A nanobody against a CHC2 zinc finger protein, variant by variant

The target is a CHC2 zinc finger domain-containing protein from Streptosporangiaceae, possibly just one domain of it.

Target sequence: MTSINDPLNDRELFLLKAASPILDVVREHVDLQPTEEGGVKGLCPFHEETIPSFHVTPERGTWYCFGCSNGGDVVRFVEKLNNLTYAEAAVFLLRRLSRPTPPQVEQLKKLVGAPLRSV

Starting nanobody, numbered sequentially along the chain: QVQLQESGGGLVQPGGSLRLSCAASGDISSFNTMGWYRQSPGKQRELVATILRRVIAIHVYSVKGRFTISRENAKNAWYLQMNSLKPEDTGVYYCHASDSSDRESWGQGTQVTVSS

Structure prediction before any mutation:
């Protein structure tokens, strides 16, 4: 039986990514414009630039920046944007997806390992 | 082995509602995911909604706000409330569960048809 304190396993991560379309997550932080090739691009949030080099491929669920050579999936984007661990980025996405009920809030806090605020 | 059985499918008009039920035989305390998948004609089976760790509900974007997965411990069951149904929601709906070792149980499926 999976402990409530264990990190998300591979199936749970797959389910999270399936529910968290990368385009919706990224557009909250980056102004994205269509490209002629069918994807979208914008200014990279991870390095300084004036010419858009940050690309999102929604059908693959990936992003890549030609300017700084970083890339990955939606979890990696949140991880880098917020300087989080992979587990913390997953919790960030879970909180974005829904209005957690009180039991869900407690589960999310345990996934991150963060202590409850005592005061 | 835990056996799963769906009920509540049927024919409904666009904009209508259905409530699917998944009843499990035996103890479901070993499951770490409990959810619903669907298979539309000509497509692969896809996730609709799932409950992680028995408490964390998540829904795919295409059904968020219209469908709600829920669980009832006392009745050894979980549910999918489907509101504002669209023709695109037509398909066979399967309940699914897995334990921490990724051992799976599937139901036989229930047909949902949304048409005028």
């Amino acid at each position: 039986m999976t402990s409530i304190n264990d990190p998300l396993n591979d199936r749970e991560l797959f389910l999270l990514k399936a529910a968290s379309p990368i385009l919706d997550v990224v557009r909250e932080h980056v102004d994205l414009q269509p490209t002629e090739e069918g994807g979208v691009k914008g200014l990279c949030p991870f390095h300084e630039e004036t010419i858009p080099s940050f690309h999102v491929t929604p059908e693959r669920g990936t992003w890549y920046c030609f300017g700084c050579s970083n890339g990955g999936d939606v979890v990696r984007f949140v991880e880098k944007l917020n300087n989080l661990t992979y587990a913390e980025a997953a919790v960030f996405l879970l909180r974005r997806l829904s209005r957690p009920t009180p039991p869900q809030v407690e589960q999310l806090k345990k996934l991150v390992g963060a202590p409850l605020r005592s005061v | 082995q835990v056996q799963l059985q769906e009920s509540g499918g049927g024919l409904v008009q666009p904009g209508g509602s259905l409530r699917l039920s998944c009843a499990a035989s035996g103890d479901i305390s070993s499951f770490n995911t409990m959810g619903w998948y669907r298979q539309s004609p000509g497509k692969q089976r896809e996730l609709v909604a799932t409950i992680l760790r028995r408490v964390i509900a998540i829904h795919v974007y295409s059904v968020k706000g219209r469908f709600t997965i829920s669980r009832e411990n006392a009745k050894n069951a979980w549910y999918l409330q489907m509101n504002s149904l669209k023709p695109e929601d037509t398909g066979v709906y399967y309940c699914h569960a897995s334990d921490s070792s990724d051992r799976e149980s599937w139901g036989q499926g229930t047909q949902v048809t949304v048409s005028s």

All structures and binding effects here are computed predictions, and none is a laboratory measurement.

The first variant makes the substitution S29D in the binder's CDR1, where serine only grazes target M1. Per the model, S29D probably enhances recognition of the target, and this variant replaces the starting design as the reference. D29 rests against M1, and in the shifted pose binder R54 hydrogen-bonds to the backbone of target T2, while binder I56 and I58 reach target S98 and A19. The larger side chain may help seat the binder against the target's N-terminus.

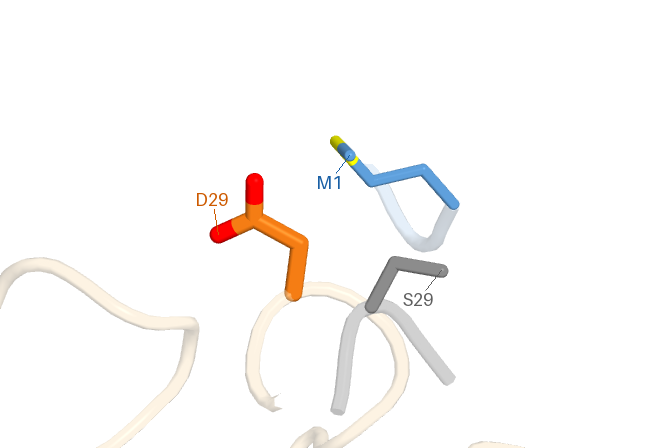
S29D beside target M1, with the old side chain gray, the new one orange and target residues blue. Only one of the repeated predictions is pictured each time, with dashes for its possible hydrogen bonds; the text follows the consensus of the predictions, so the two can differ.

Next comes R53Y+R54L+D102Y. In CDR2, R53 forms a salt bridge with target E12 and hydrogen bonds to the backbone of target S3, D6 and P7, while R54 holds target M1 and T2. In CDR3, D102 pairs with target R11. According to the structural model, the combination sharply decreases binding. No reliable pose emerges, plausibly because so much charge pairing and hydrogen bonding disappears, though the blame cannot be divided.

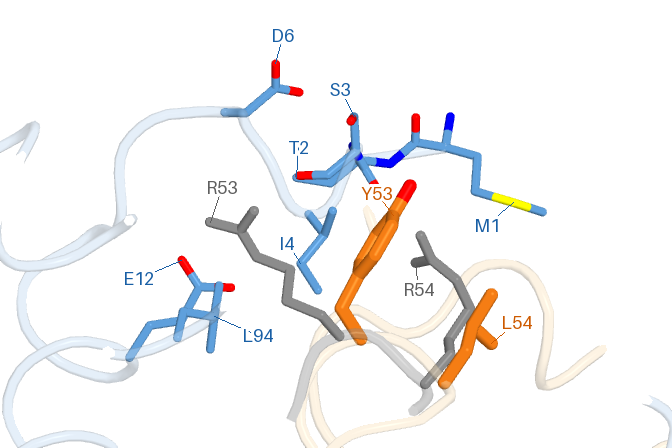
R53Y and R54L overlaid on the reference pose, near target M1, T2, D6 and E12.

N32Q lengthens a CDR1 amide that hydrogen-bonds to target T2 and E12. Predicted binding after N32Q deteriorates. Glutamine merely brushes target N9 and E12, and binder R54 loses its bond to T2. The extra methylene probably carries the amide past its partners.

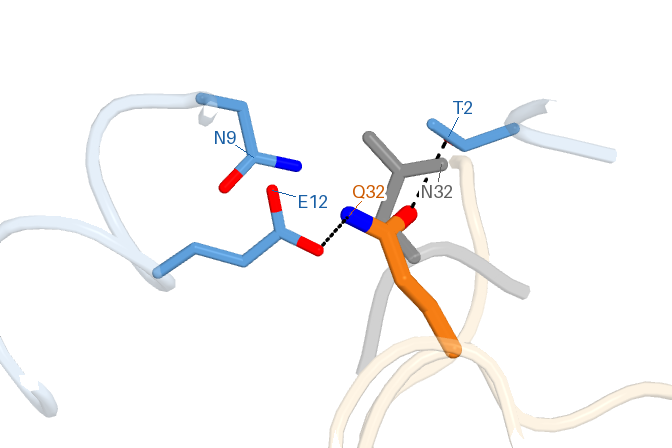
N32Q with target T2, N9 and E12.

D102G removes the side chain that forms a salt bridge with target R11. If the binder takes on D102G, its engagement will likely be impaired. The model cannot settle on a pose, which suggests that the charge pair matters, although glycine may also loosen CDR3.

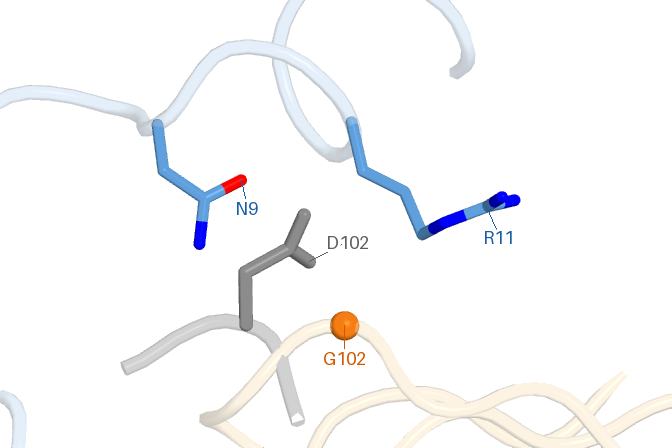
D102G with target N9 and R11.

L52A trims a CDR2 leucine lying against target E12 and L94. Per the model, L52A probably impairs recognition severely. The binder has no dependable placement, and a methyl group is presumably too small to fill the space between these target residues.

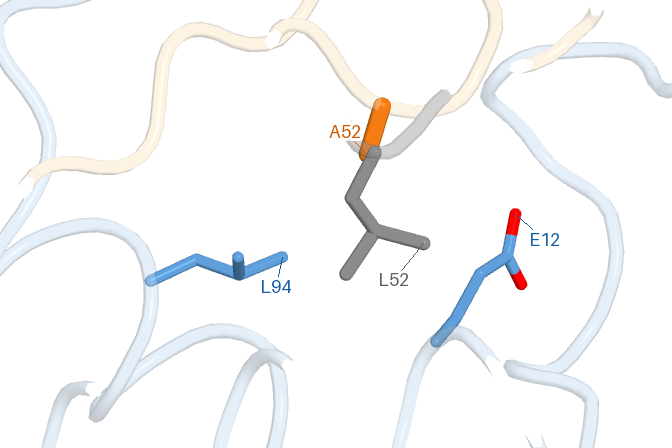
L52A with target E12 and L94.

In A57M+H59E+E104V, the two CDR2 residues have no steady target contact, whereas E104 in CDR3 forms a salt bridge with target R11. According to the structural model, this set greatly decreases binding. No convincing complex forms. Losing the acid is a plausible cause, but either CDR2 substitution could contribute.

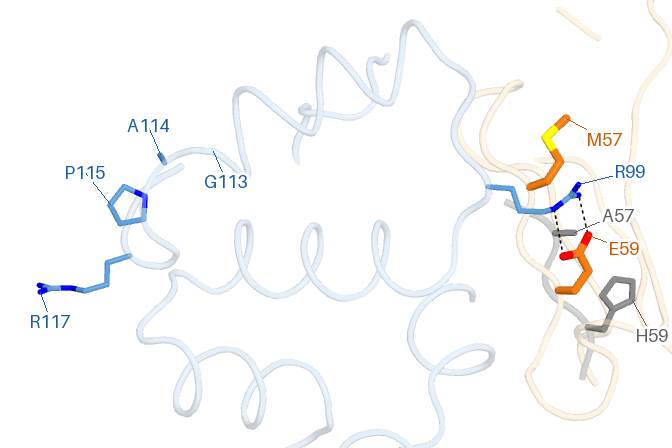
A57M and H59E with target R99, P115 and R117.

R54T replaces the arginine that lies on target M1 and bonds to the backbone of T2. Binding after R54T is predicted to deteriorate. The pose becomes uncertain, perhaps because threonine is too short to reach the target's N-terminus.

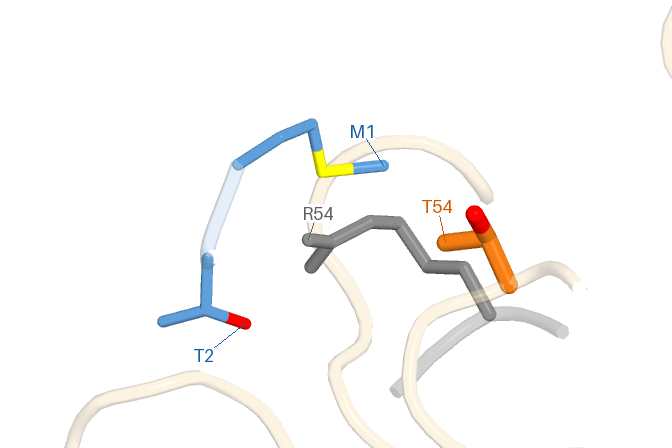
R54T with target M1 and T2.

T33L+I56R+E104T alters a CDR1 contact with target L15, a CDR2 contact with target L94 and S98, and the E104 salt bridge to target R11. With these substitutions, engagement will likely be badly impaired. No pose is trustworthy. Placing a charge against a nonpolar patch and removing an acid from R11 could both be costly, but this variant does not separate them.

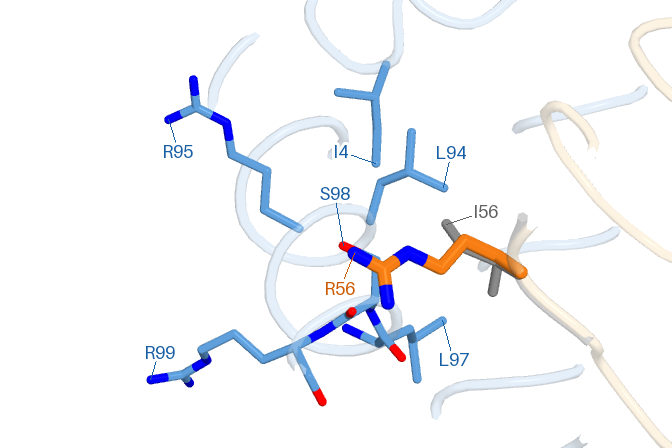
I56R overlaid on the reference pose, near target L94, R95, S98 and R99.

T50I+R53H+V55F lies entirely in CDR2. T50 touches target L15, R53 ties target E12 to the N-terminal loop, and V55 has no steady partner. Per the model, the trio probably impairs recognition severely. The binder finds no reliable position. Histidine lacks arginine's reach and dependable charge, making R53H a suspect, though an unproven one.

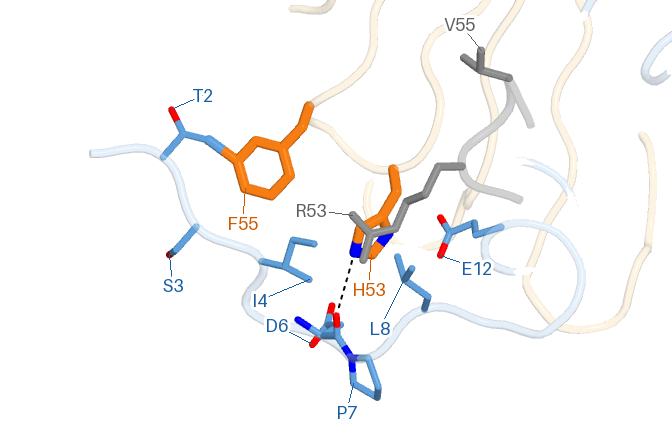
R53H and V55F with target S3, D6, P7 and E12.

D29G strips away the side chain resting on target M1. According to the structural model, D29G decreases binding. Glycine makes no steady contact, and binder R54 loses the bond to target T2 that appeared with S29D. This supports the idea that position 29 helps seat the binder.

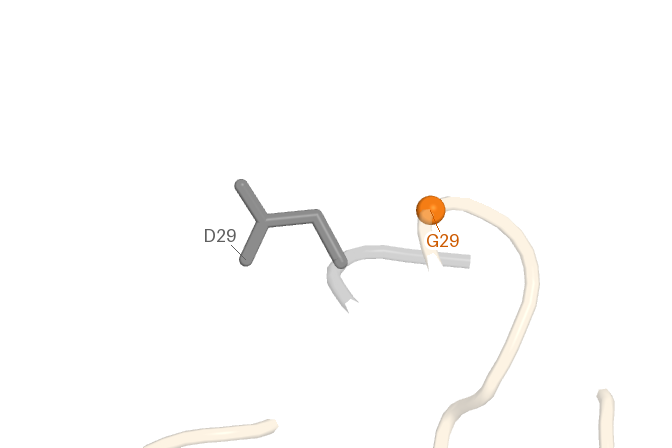
D29G, with the old binder overlaid on the new pose and no target residue close enough to draw.

T33S removes a methyl group from the threonine touching target L15. Predicted binding after T33S deteriorates sharply. With no credible pose to inspect, the likeliest inference is that L15 needs nonpolar cover here. Even a conservative substitution can have a large effect.

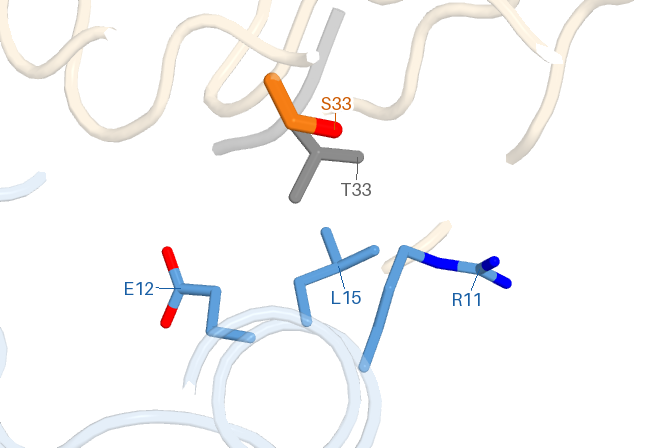
T33S with target R11, E12 and L15.

D29F puts an aromatic ring in place of the aspartate against target M1. If the binder takes on D29F, its engagement will likely be preserved, and the reference keeps D29. Phenylalanine barely reaches M1, while binder R53 gains target L8 and binder L47 loses target L15. Negative charge thus seems dispensable here. Both aspartate and phenylalanine are larger than serine or glycine, but the contacts do not fully explain the tie.

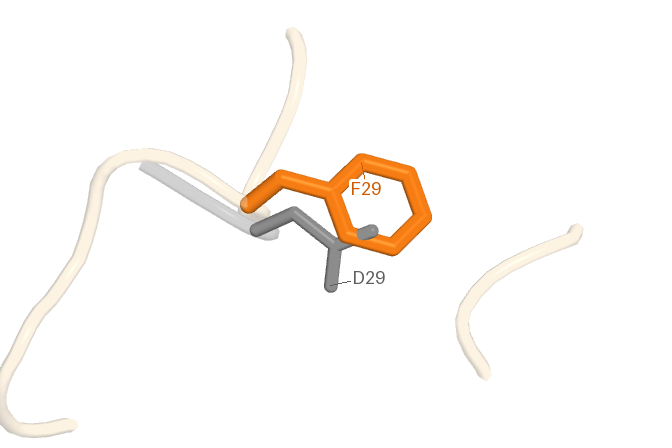
D29F, with the old binder overlaid on the new pose and no target residue within drawing range.

N32D turns the amide bonded to target T2 and E12 into an acid of similar shape. Per the model, N32D probably impairs recognition. D32 bonds to T2 but no longer to E12, and the shifted binder loses contacts with target L15, A19 and L94. Aspartate cannot donate a hydrogen bond to E12 and probably repels it. Together with N32Q, this suggests that both length and neutrality matter.

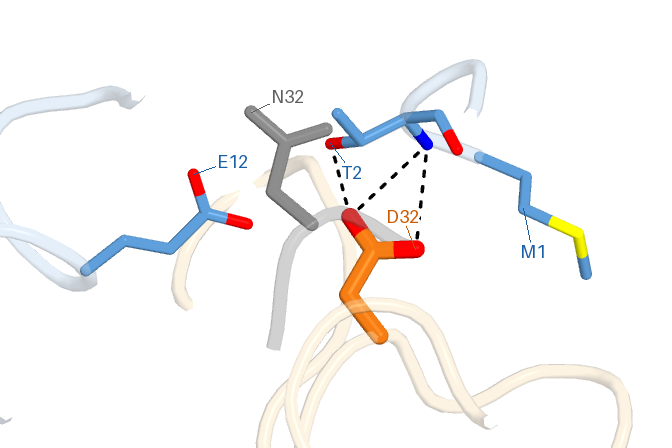
N32D with target M1, T2 and E12.

I51L swaps isomers at a CDR2 position that just skims target V112. According to the structural model, I51L leaves binding essentially unaffected, so I51 stays. Leucine has no steady partner, and binder L47 slips off target L15. Position 51 apparently contributes little in this pose.

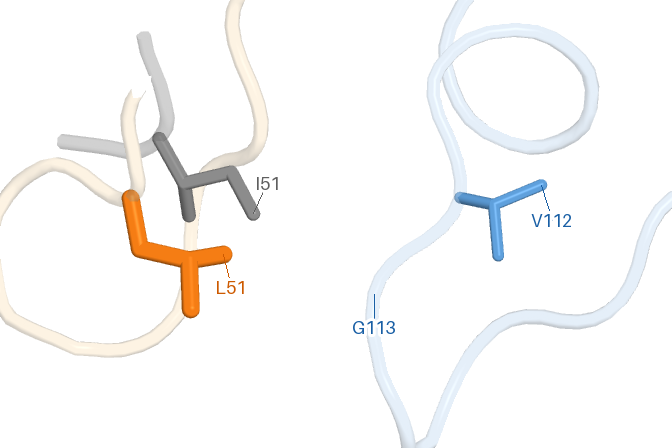
I51L with target V112 and G113.

D29S+T33L+R54G changes the residues touching target M1, L15 and the M1–T2 pair, respectively. Modelled binding after these substitutions deteriorates. L33 meets target R11 and L15, but S29 scarcely touches M1 and G54 holds nothing steadily. Binder N32 loses its bond to T2, and binder L47 and T50 leave L15. A looser hold on the N-terminus would fit the earlier variants at 29 and 54, while the effect of T33L alone remains unknown.

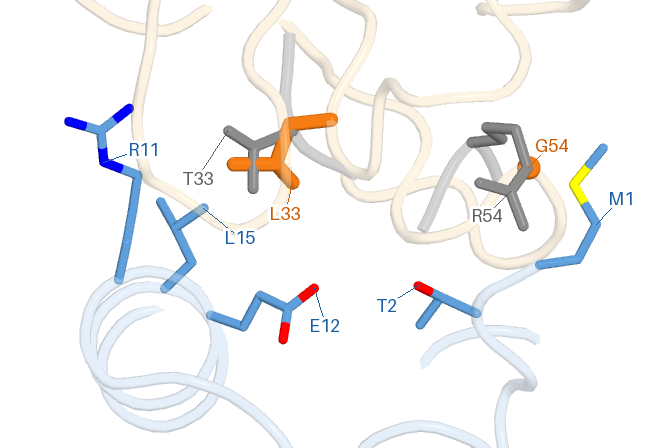
T33L and R54G with target M1, T2, R11 and L15.

L52K+R54W+D102E replaces the leucine against target E12 and L94, the arginine at target M1 and T2, and the aspartate paired with target R11. If the binder takes on this set, engagement will likely be greatly impaired. No pose is well defined. Lysine may suit the L94 surface poorly and tryptophan may miss the T2 bond, so the result says little about whether glutamate could serve at 102.

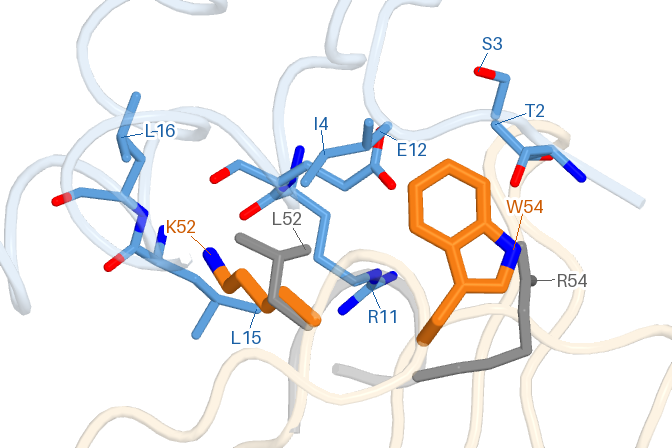
R54W and L52K overlaid on the reference pose, near target T2, E12, L15 and L16.

D102Y, now alone, replaces the acid paired with target R11. Per the model, D102Y probably impairs recognition severely. Again the binder cannot be placed reliably. Tyrosine and glycine both forfeit the salt bridge, and the ring's bulk may explain tyrosine's greater cost.

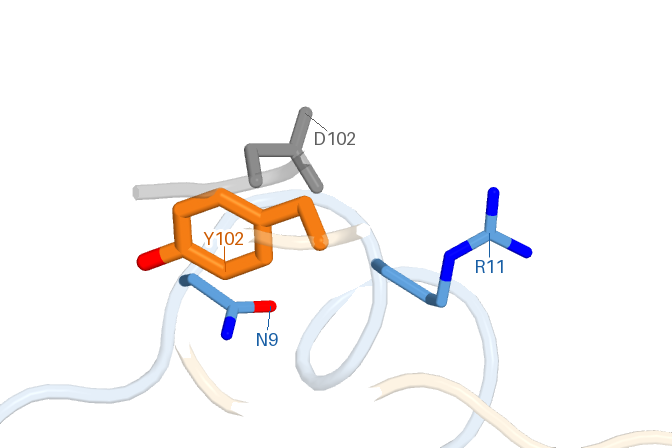
D102Y with target N9 and R11.

I56L moves the branch point of the side chain touching target L94 and S98. According to the structural model, I56L increases binding, and this variant becomes the reference. L56 lies against target L94 and L97. Binder L52 gains target L16 and binder R53 gains target L8 and L94, although binder L47 and H96 lose target L15 and R11. Leucine's shape probably fits this leucine-rich surface better.

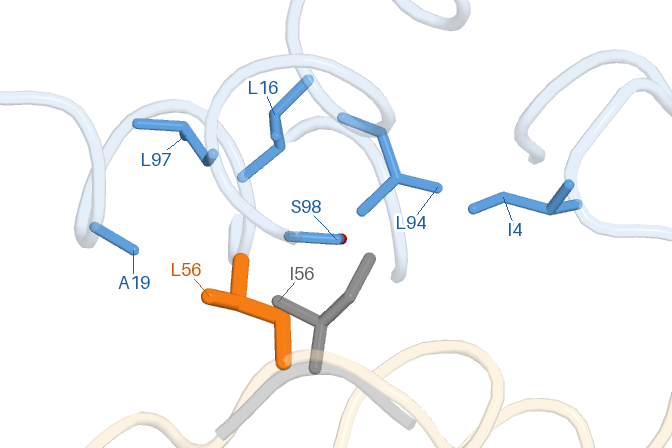
I56L with target L16, L94, L97 and S98.

L52I+V55H+I58L reworks CDR2, where L52 touches target E12, L16 and L94, V55 touches target I4 and S98, and I58 touches target L15 and A19. Predicted binding after these substitutions improves, giving a new reference. I52 keeps E12 and L94, H55 makes a backbone-to-backbone hydrogen bond with target T101, and L58 nestles among target L16, A19, L94, L97 and S98. Binder D29 and N32 let go of target M1 and T2 as the pose shifts. Fuller nonpolar packing and backbone pairing may outweigh those losses, but no single substitution can be credited.

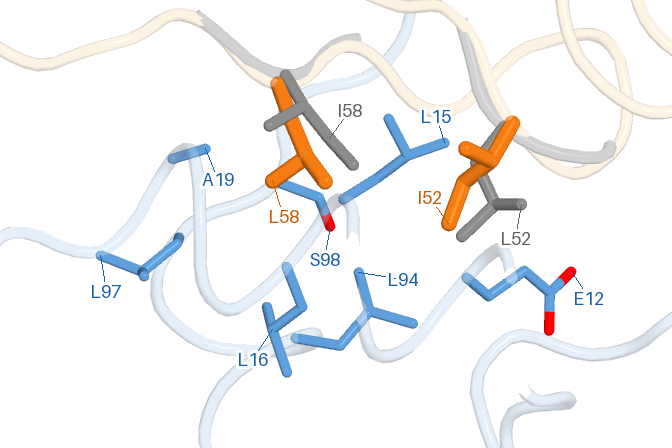
I58L and L52I with target E12, L16, A19, L94 and L97, the old binder overlaid on the new pose.

The best design overall carries S29D+L52I+V55H+I56L+I58L. Its predicted binding is far better than the starting design's, and its modelled interface is moderately confident.

Final sequence: QVQLQESGGGLVQPGGSLRLSCAASGDIDSFNTMGWYRQSPGKQRELVATIIRRHLALHVYSVKGRFTISRENAKNAWYLQMNSLKPEDTGVYYCHASDSSDRESWGQGTQVTVSS

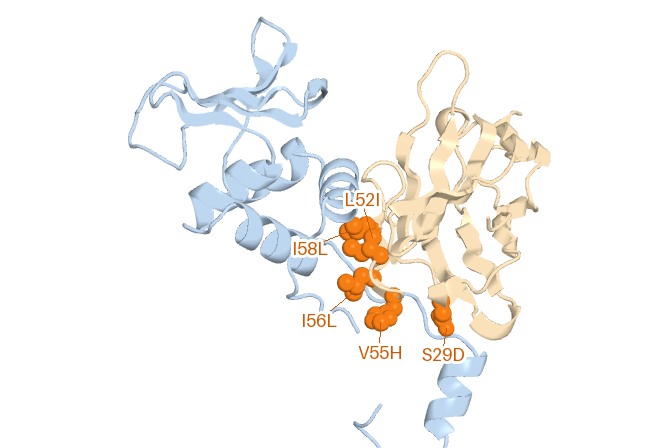
The final complex, with the target pale blue, the binder pale orange and side chains that differ from the start as orange spheres.

Against this target, the predictions favor a nonpolar center flanked by matched charges. Binder D102 and E104 supply acids for target R11, and binder R53 pairs with target E12 while bonding to the N-terminal backbone. Of these, only D102 is tested alone. The target's helical surface around L15, L16, A19, L94 and L97 suits leucine or isoleucine at binder 52 and 58, with binder T33, L47 and T50 covering L15. Leucine is favored at 56, where it ends up against target I4, and the binder backbone at 55 and 57 pairs with target T101 and R99.

Near the target's N-terminus, the predictions favor asparagine at 32, arginine at 54 and aspartate or phenylalanine at 29, although these preferences come from earlier poses. They argue against shrinking 33 or 52, lengthening or acidifying 32, and removing the acid at 102. Less certainly, since the evidence comes from combined substitutions, they also discourage replacing R53 or E104 and placing positive charges at 52 or 56.